The target is a carrier domain-containing protein from Actinomycetes.

Target sequence: MQTTLQEEIRTFVLTTITDDMNHPLDTDEVTDDTTLGSSGIDLDSLSLIELTMRLERRFGVKFQDADIEPVGAMKLGDLVSDVIGRGATA

Starting binder: SPAWERYADTLPGAEAIFRDFRGRLAGFSKAEREEVKSRARRLAAATRSEFFRLYYQLVAAIVDELN

The predicted pose of the binder on its target:
Amino acid sequence: MQTTLQEEIRTFVLTTITDDMNHPLDTDEVTDDTTLGSSGIDLDSLSLIELTMRLERRFGVKFQDADIEPVGAMKLGDLVSDVIGRGATA
Amino acid sequence: SPAWERYADTLPGAEAIFRDFRGRLAGFSKAEREEVKSRARRLAAATRSEFFRLYYQLVAAIVDELN
Repeated sequence: MQTTLQEEIRTFVLTTITDDMNHPLDTDEVTDDTTLGSSGIDLDSLSLIELTMRLERRFGVKFQDADIEPVGAMKLGDLVSDVIGRGATA
Repeated sequence: SPAWERYADTLPGAEAIFRDFRGRLAGFSKAEREEVKSRARRLAAATRSEFFRLYYQLVAAIVDELN
């Protein structure tokens, strides 16, 4: 079974949140419409720094400092698309 | 004294933030903590929010405490 880059990024985001960042998350309740910040997954600003730093390293993308806080307002699906748009590679 | 005490009168929830973030940052490598500090210092310098300026300054101070 082939995994799309979109699926790979999505899985990485969720496993990073749960496993590397130890953030409680019911992954069965998460959809692409779930926001990353306080209205959804509830990542705080440190978590947004952690997540974006790990996305940069894993997928070879760059988040400018001004790009980090807006991630909290993104839906999961939008973040995945954003990472692809930054030039993510597997 | 703990890093959060400098912020107790100016950053709402400073002690709770400190306890939570210190525990999380302790699990990072030293290199990862330095990268977080570098990003936090730049965010503190760039934000127009006094709350987030102090918030990010506390993050950097916690890294200094751990390293």

All structures and binding changes here come from a model's prediction of each variant's interface, not from measurement.

Step 1. Carrying R24F, in helix 2, the design is predicted to bind far more weakly than the starting binder. R24 forms a salt bridge with the target's D44, lies against its L46 and hydrogen bonds to its S47. Phenylalanine can supply neither polar interaction, which may be why the variant cannot be placed reliably on the target.

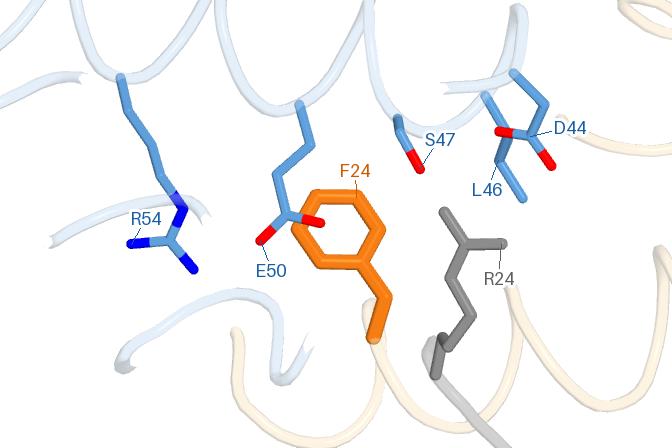
R24F, with the old side chain in gray, the new one in orange and target residues D44, L46, S47, E50 and R54 in blue. Throughout, dashed lines are the polar contacts of just the one model drawn; the text counts only contacts that most of the models share.

Step 2. E32Y, in helix 3, is predicted to improve binding greatly. The glutamate pairs with target R57, whereas the tyrosine rests against target E50, M53 and R54 and hydrogen bonds to E50 and R54. A ring that covers this helical surface while offering a hydroxyl appears to be worth more than the salt bridge. This variant becomes the parent, the design on which further substitutions are made.

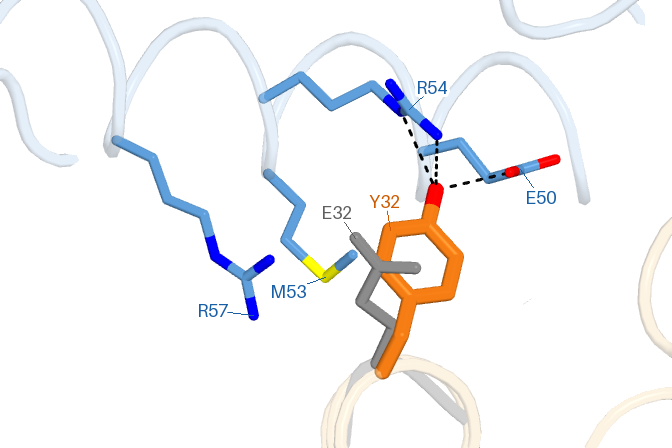
E32Y beside target E50, M53, R54 and R57.

Step 3. The F28R/R39A form is expected to grip the target far less tightly than the parent. In helix 3, R39 lies across target I49 and M53 and pairs with target E56, while F28, in the preceding loop, only grazes the target. Neither replacement keeps a steady contact, and the binder shifts position. Losing the long arginine is the likelier cause, though it is not tested alone.

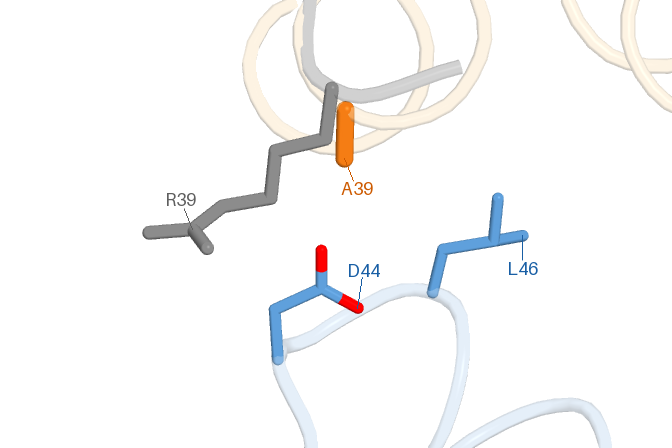
R39A, with the old binder laid onto the new pose, and target D44 and L46.

Step 4. Our model suggests that R24I/F52H severely hinders recognition of the target. The pair removes both the arginine that engages target D44 and S47 and the helix 4 phenylalanine that touches target E69. No dependable complex emerges, and step 1 suggests that losing R24 could be enough.

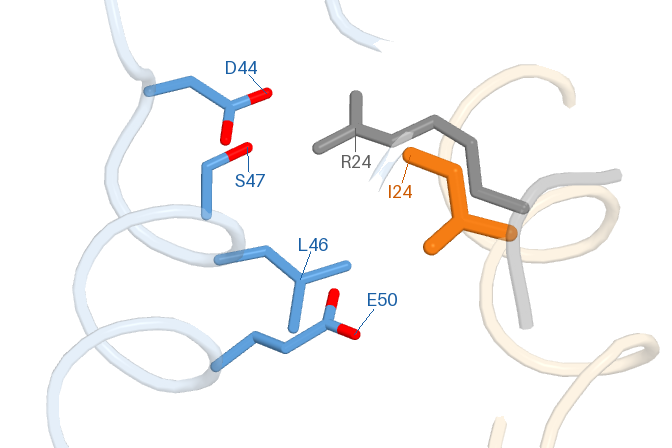
R24I near target D44, L46, S47 and E50.

Step 5. Predicted binding with D20K/F21N, both in helix 2, worsens sharply. Binder K20 turns a like-charge approach to target D44 into a salt bridge, while N21 keeps the phenylalanine's contact with target L46 but not with D44. Binder Y32 also loses its hold on target E50. A polar amide may be a poor partner for leucine, and the new ion pair does not rescue the variant.

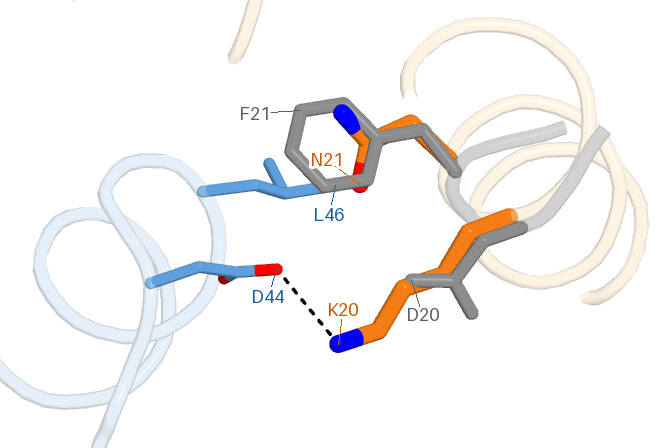
D20K/F21N with target D44 and L46.

Step 6. With R24E, the design is expected to be a much weaker binder than the parent. An acid replaces the partner of target D44, and the model finds no convincing arrangement. Repulsion plausibly adds to the cost of losing the arginine's contacts.

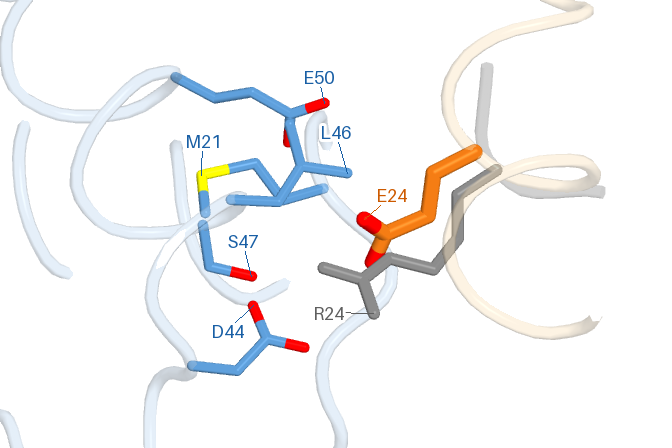
R24E among target M21, D44, L46, S47 and E50.

Step 7. R24E/F52L greatly weakens computed binding. Here a complex is modelled, with binder E24 lacking the arginine's contacts and sitting near the like charge of target E50. Binder L52 gives up target E69 and only brushes S45. The charge reversal is probably sufficient, given step 6.

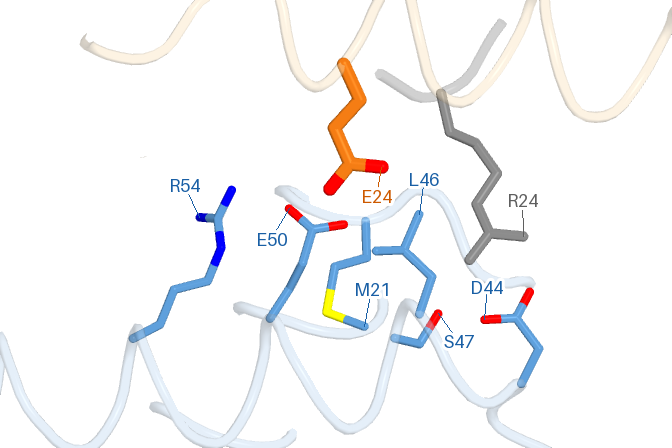
R24E with target M21, D44, L46, S47, E50 and R54.

Step 8. The R24Q/V36I form is predicted to hold the target far more loosely. In the parent, V36 of helix 3 touches target M53, but the variant's placement is too uncertain to judge the larger isoleucine. Glutamine can hydrogen bond but has no charge to pair with target D44, so polarity alone may not suffice at binder position 24.

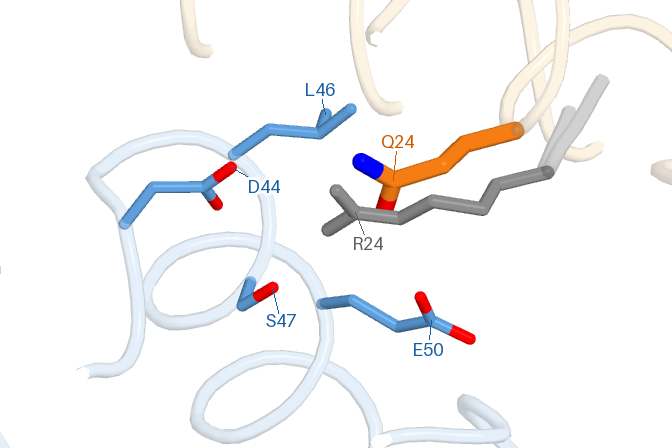
R24Q beside target D44, L46, S47 and E50.

Step 9. Our model suggests that D20V/Y55F strongly impairs recognition. Valine removes the binder's acid near target D44 and finds no lasting contact, while F55, in helix 4, rests on target S45 just as the tyrosine does. These contacts do not explain so large a loss.

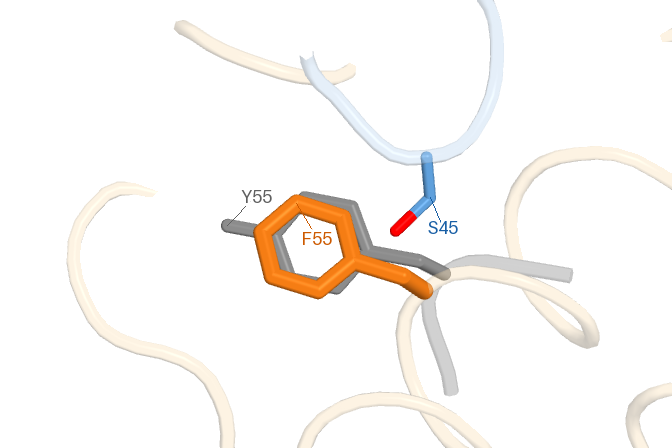
Y55F against target S45.

Step 10. Binding with Y55W is predicted to worsen. Tryptophan keeps the contact with target S45 and reaches D44, but the binder's neighbouring Y56 loses its packing against target I49 and E69. The larger ring may disturb how helix 4 sits.

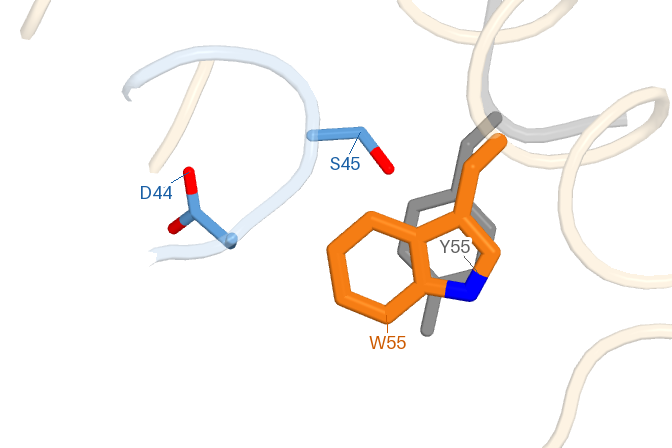
Y55W with target D44 and S45.

Step 11. Carrying E35D/V59L, the binder is modelled as far weaker than the parent. In helix 3, the shorter D35 still touches target M53 but loses the salt bridge to target R57. In helix 4, L59 meets target L46 as valine does, while binder T47 and F52 release target E69. Either shorter reach or added bulk could be responsible.

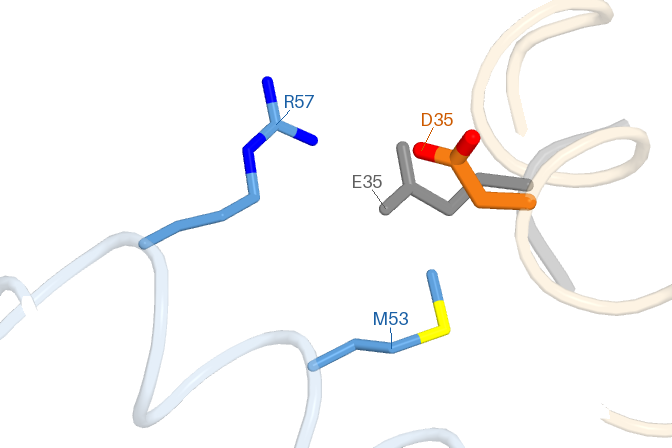
E35D near target M53 and R57.

Step 12. L25Y is expected to weaken binding severely. The helix 2 leucine lies against target L46, and with tyrosine no trustworthy pose results. There may be too little room for a large ring next to binder R24.

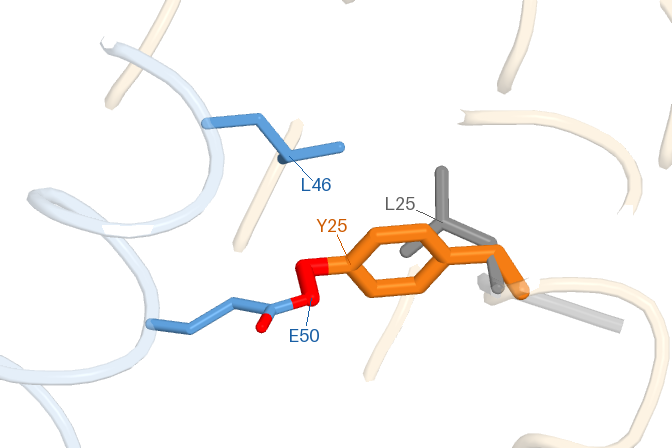
L25Y beside target L46 and E50.

Step 13. The F28E/K30R form is predicted to grip the target more tightly. Where the loop phenylalanine only skims the surface, E28 forms a salt bridge with target R54, despite lying near target E50. Binder position 30, in helix 3, makes no steady contact before or after. Elsewhere, binder R24 gains a salt bridge to target E50, and binder Y55 hydrogen bonds to the target backbone at S45 and L46. The loop substitution seems the likelier contributor, but it is not isolated, and both pass into the new parent.

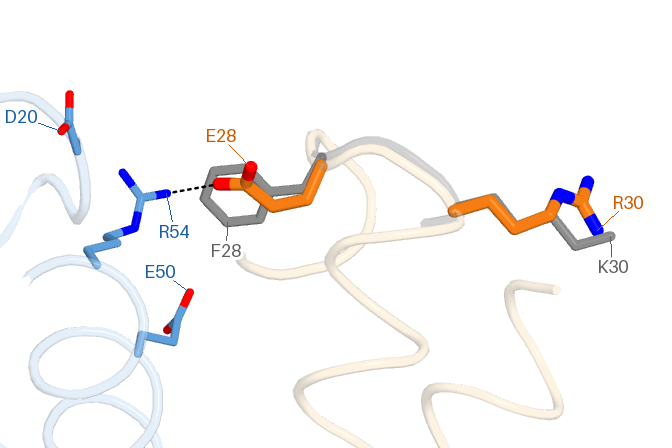
F28E/K30R with target D20, E50 and R54.

Step 14. Our model suggests that F21V/A46I enhances recognition of the target. Binder V21 drops the contact with target D44 but keeps a nonpolar surface against target L46. In helix 3, binder I46 reaches target D65 and A66, where alanine has no stable contact. The added packing may explain the gain, although neither substitution is tested alone. This variant becomes the parent.

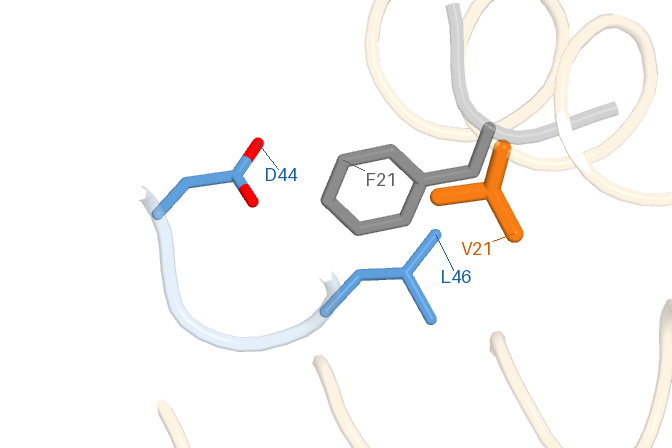
F21V beside target D44 and L46.

Step 15. Computed binding with R24M/Y55L falls steeply. Methionine cannot reproduce the salt bridges to target D44 and E50, and leucine has no hydroxyl to offer the backbone of target L46. The complex is no longer modelled with confidence, as with most replacements of R24.

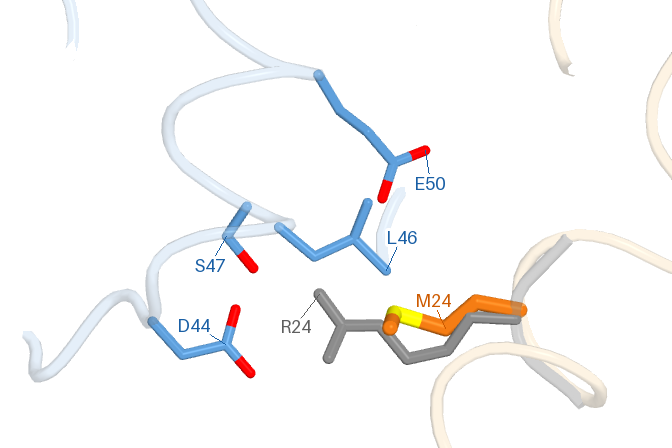
R24M, laid onto the earlier design's pose, with target D44, L46, S47 and E50.

Step 16. Carrying L25V/R39K, the design is predicted to bind about as well as the parent, which is retained. Binder position 25 is now marginal to the interface with either side chain. K39 preserves the packing against target I49 and M53 and the salt bridge to target E56, suggesting that either long, positive side chain can serve.

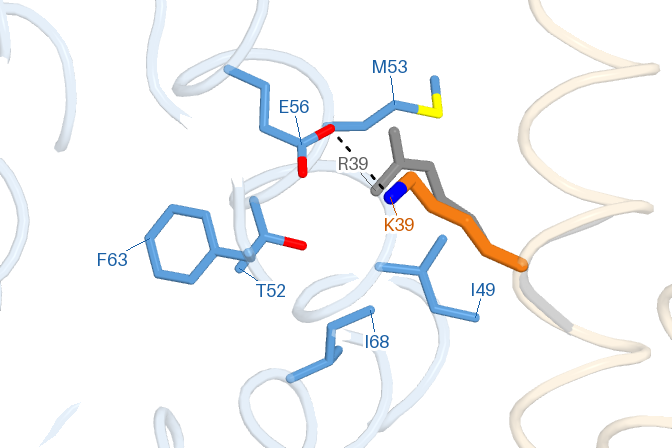
R39K among target I49, T52, M53, E56, F63 and I68.

Step 17. E28R has little effect on predicted binding, so the parent stands. Arginine trades the salt bridge with target R54 for bridges to the target's D20 and E50, and now has R54 as a like-charged neighbour. This patch carries both charges, which may be why it accepts either.

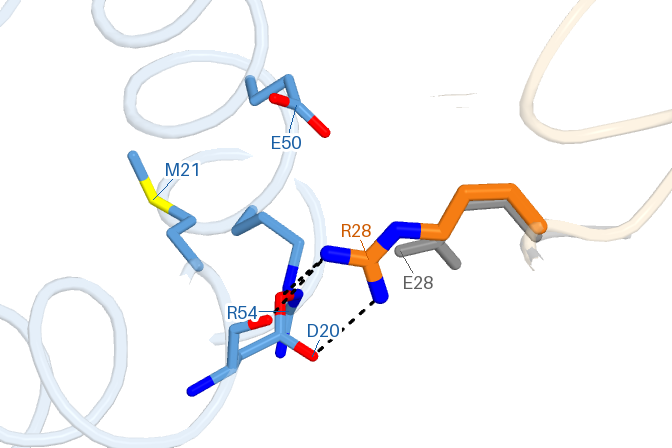
E28R with target D20, M21, E50 and R54.

Step 18. The L25A/Y56L form is expected to grip less tightly than the parent. In helix 4, Y56 lies against target S45, I49 and E69 and hydrogen bonds to E69, whereas leucine keeps only S45. Binder A25 loses just a glancing contact with target E50, so the missing tyrosine is the more probable cause.

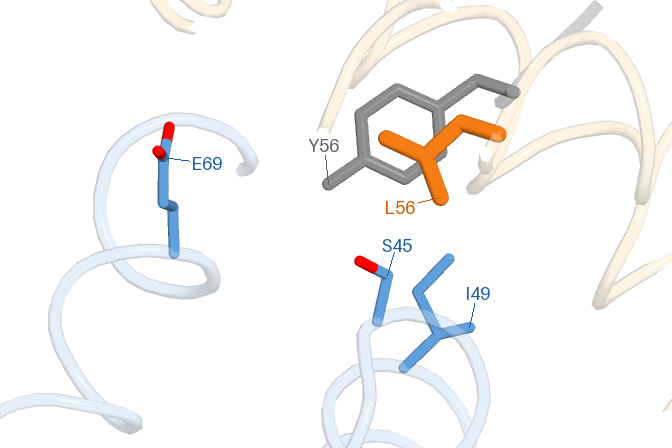
Y56L near target S45, I49 and E69.

The best design overall is the parent from step 14, which carries F21V/F28E/K30R/E32Y/A46I and is predicted to bind far better than the start, through a confidently modelled interface.

Final binder: SPAWERYADTLPGAEAIFRDVRGRLAGESRAYREEVKSRARRLAAITRSEFFRLYYQLVAAIVDELN

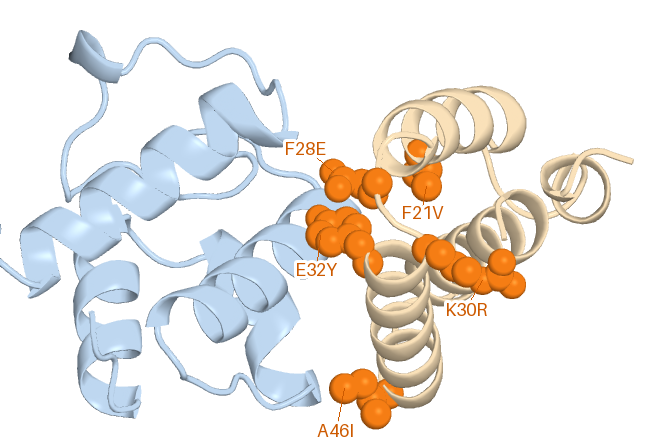
The final complex, with the target in pale blue, the binder in pale orange and side chains that differ from the start as orange spheres.

The predictions favor a binder that covers the target's L46, I49 and M53 while pairing with the charges around them. The clearest preferences are arginine at binder position 24, facing target D44, S47 and E50, and tyrosine at position 32, spanning target E50, M53 and R54. Paired substitutions suggest, less firmly, that the binder also benefits from arginine or lysine at 39, glutamate at 35, tyrosines at 55 and 56, nonpolar side chains at 21 and 46, and either charge at 28. The predictions argue against replacing R24, enlarging the side chain to tyrosine at 25 or tryptophan at 55 and, more tentatively, placing a polar amide against target L46 or cutting back the binder's side chains at 39 and 56.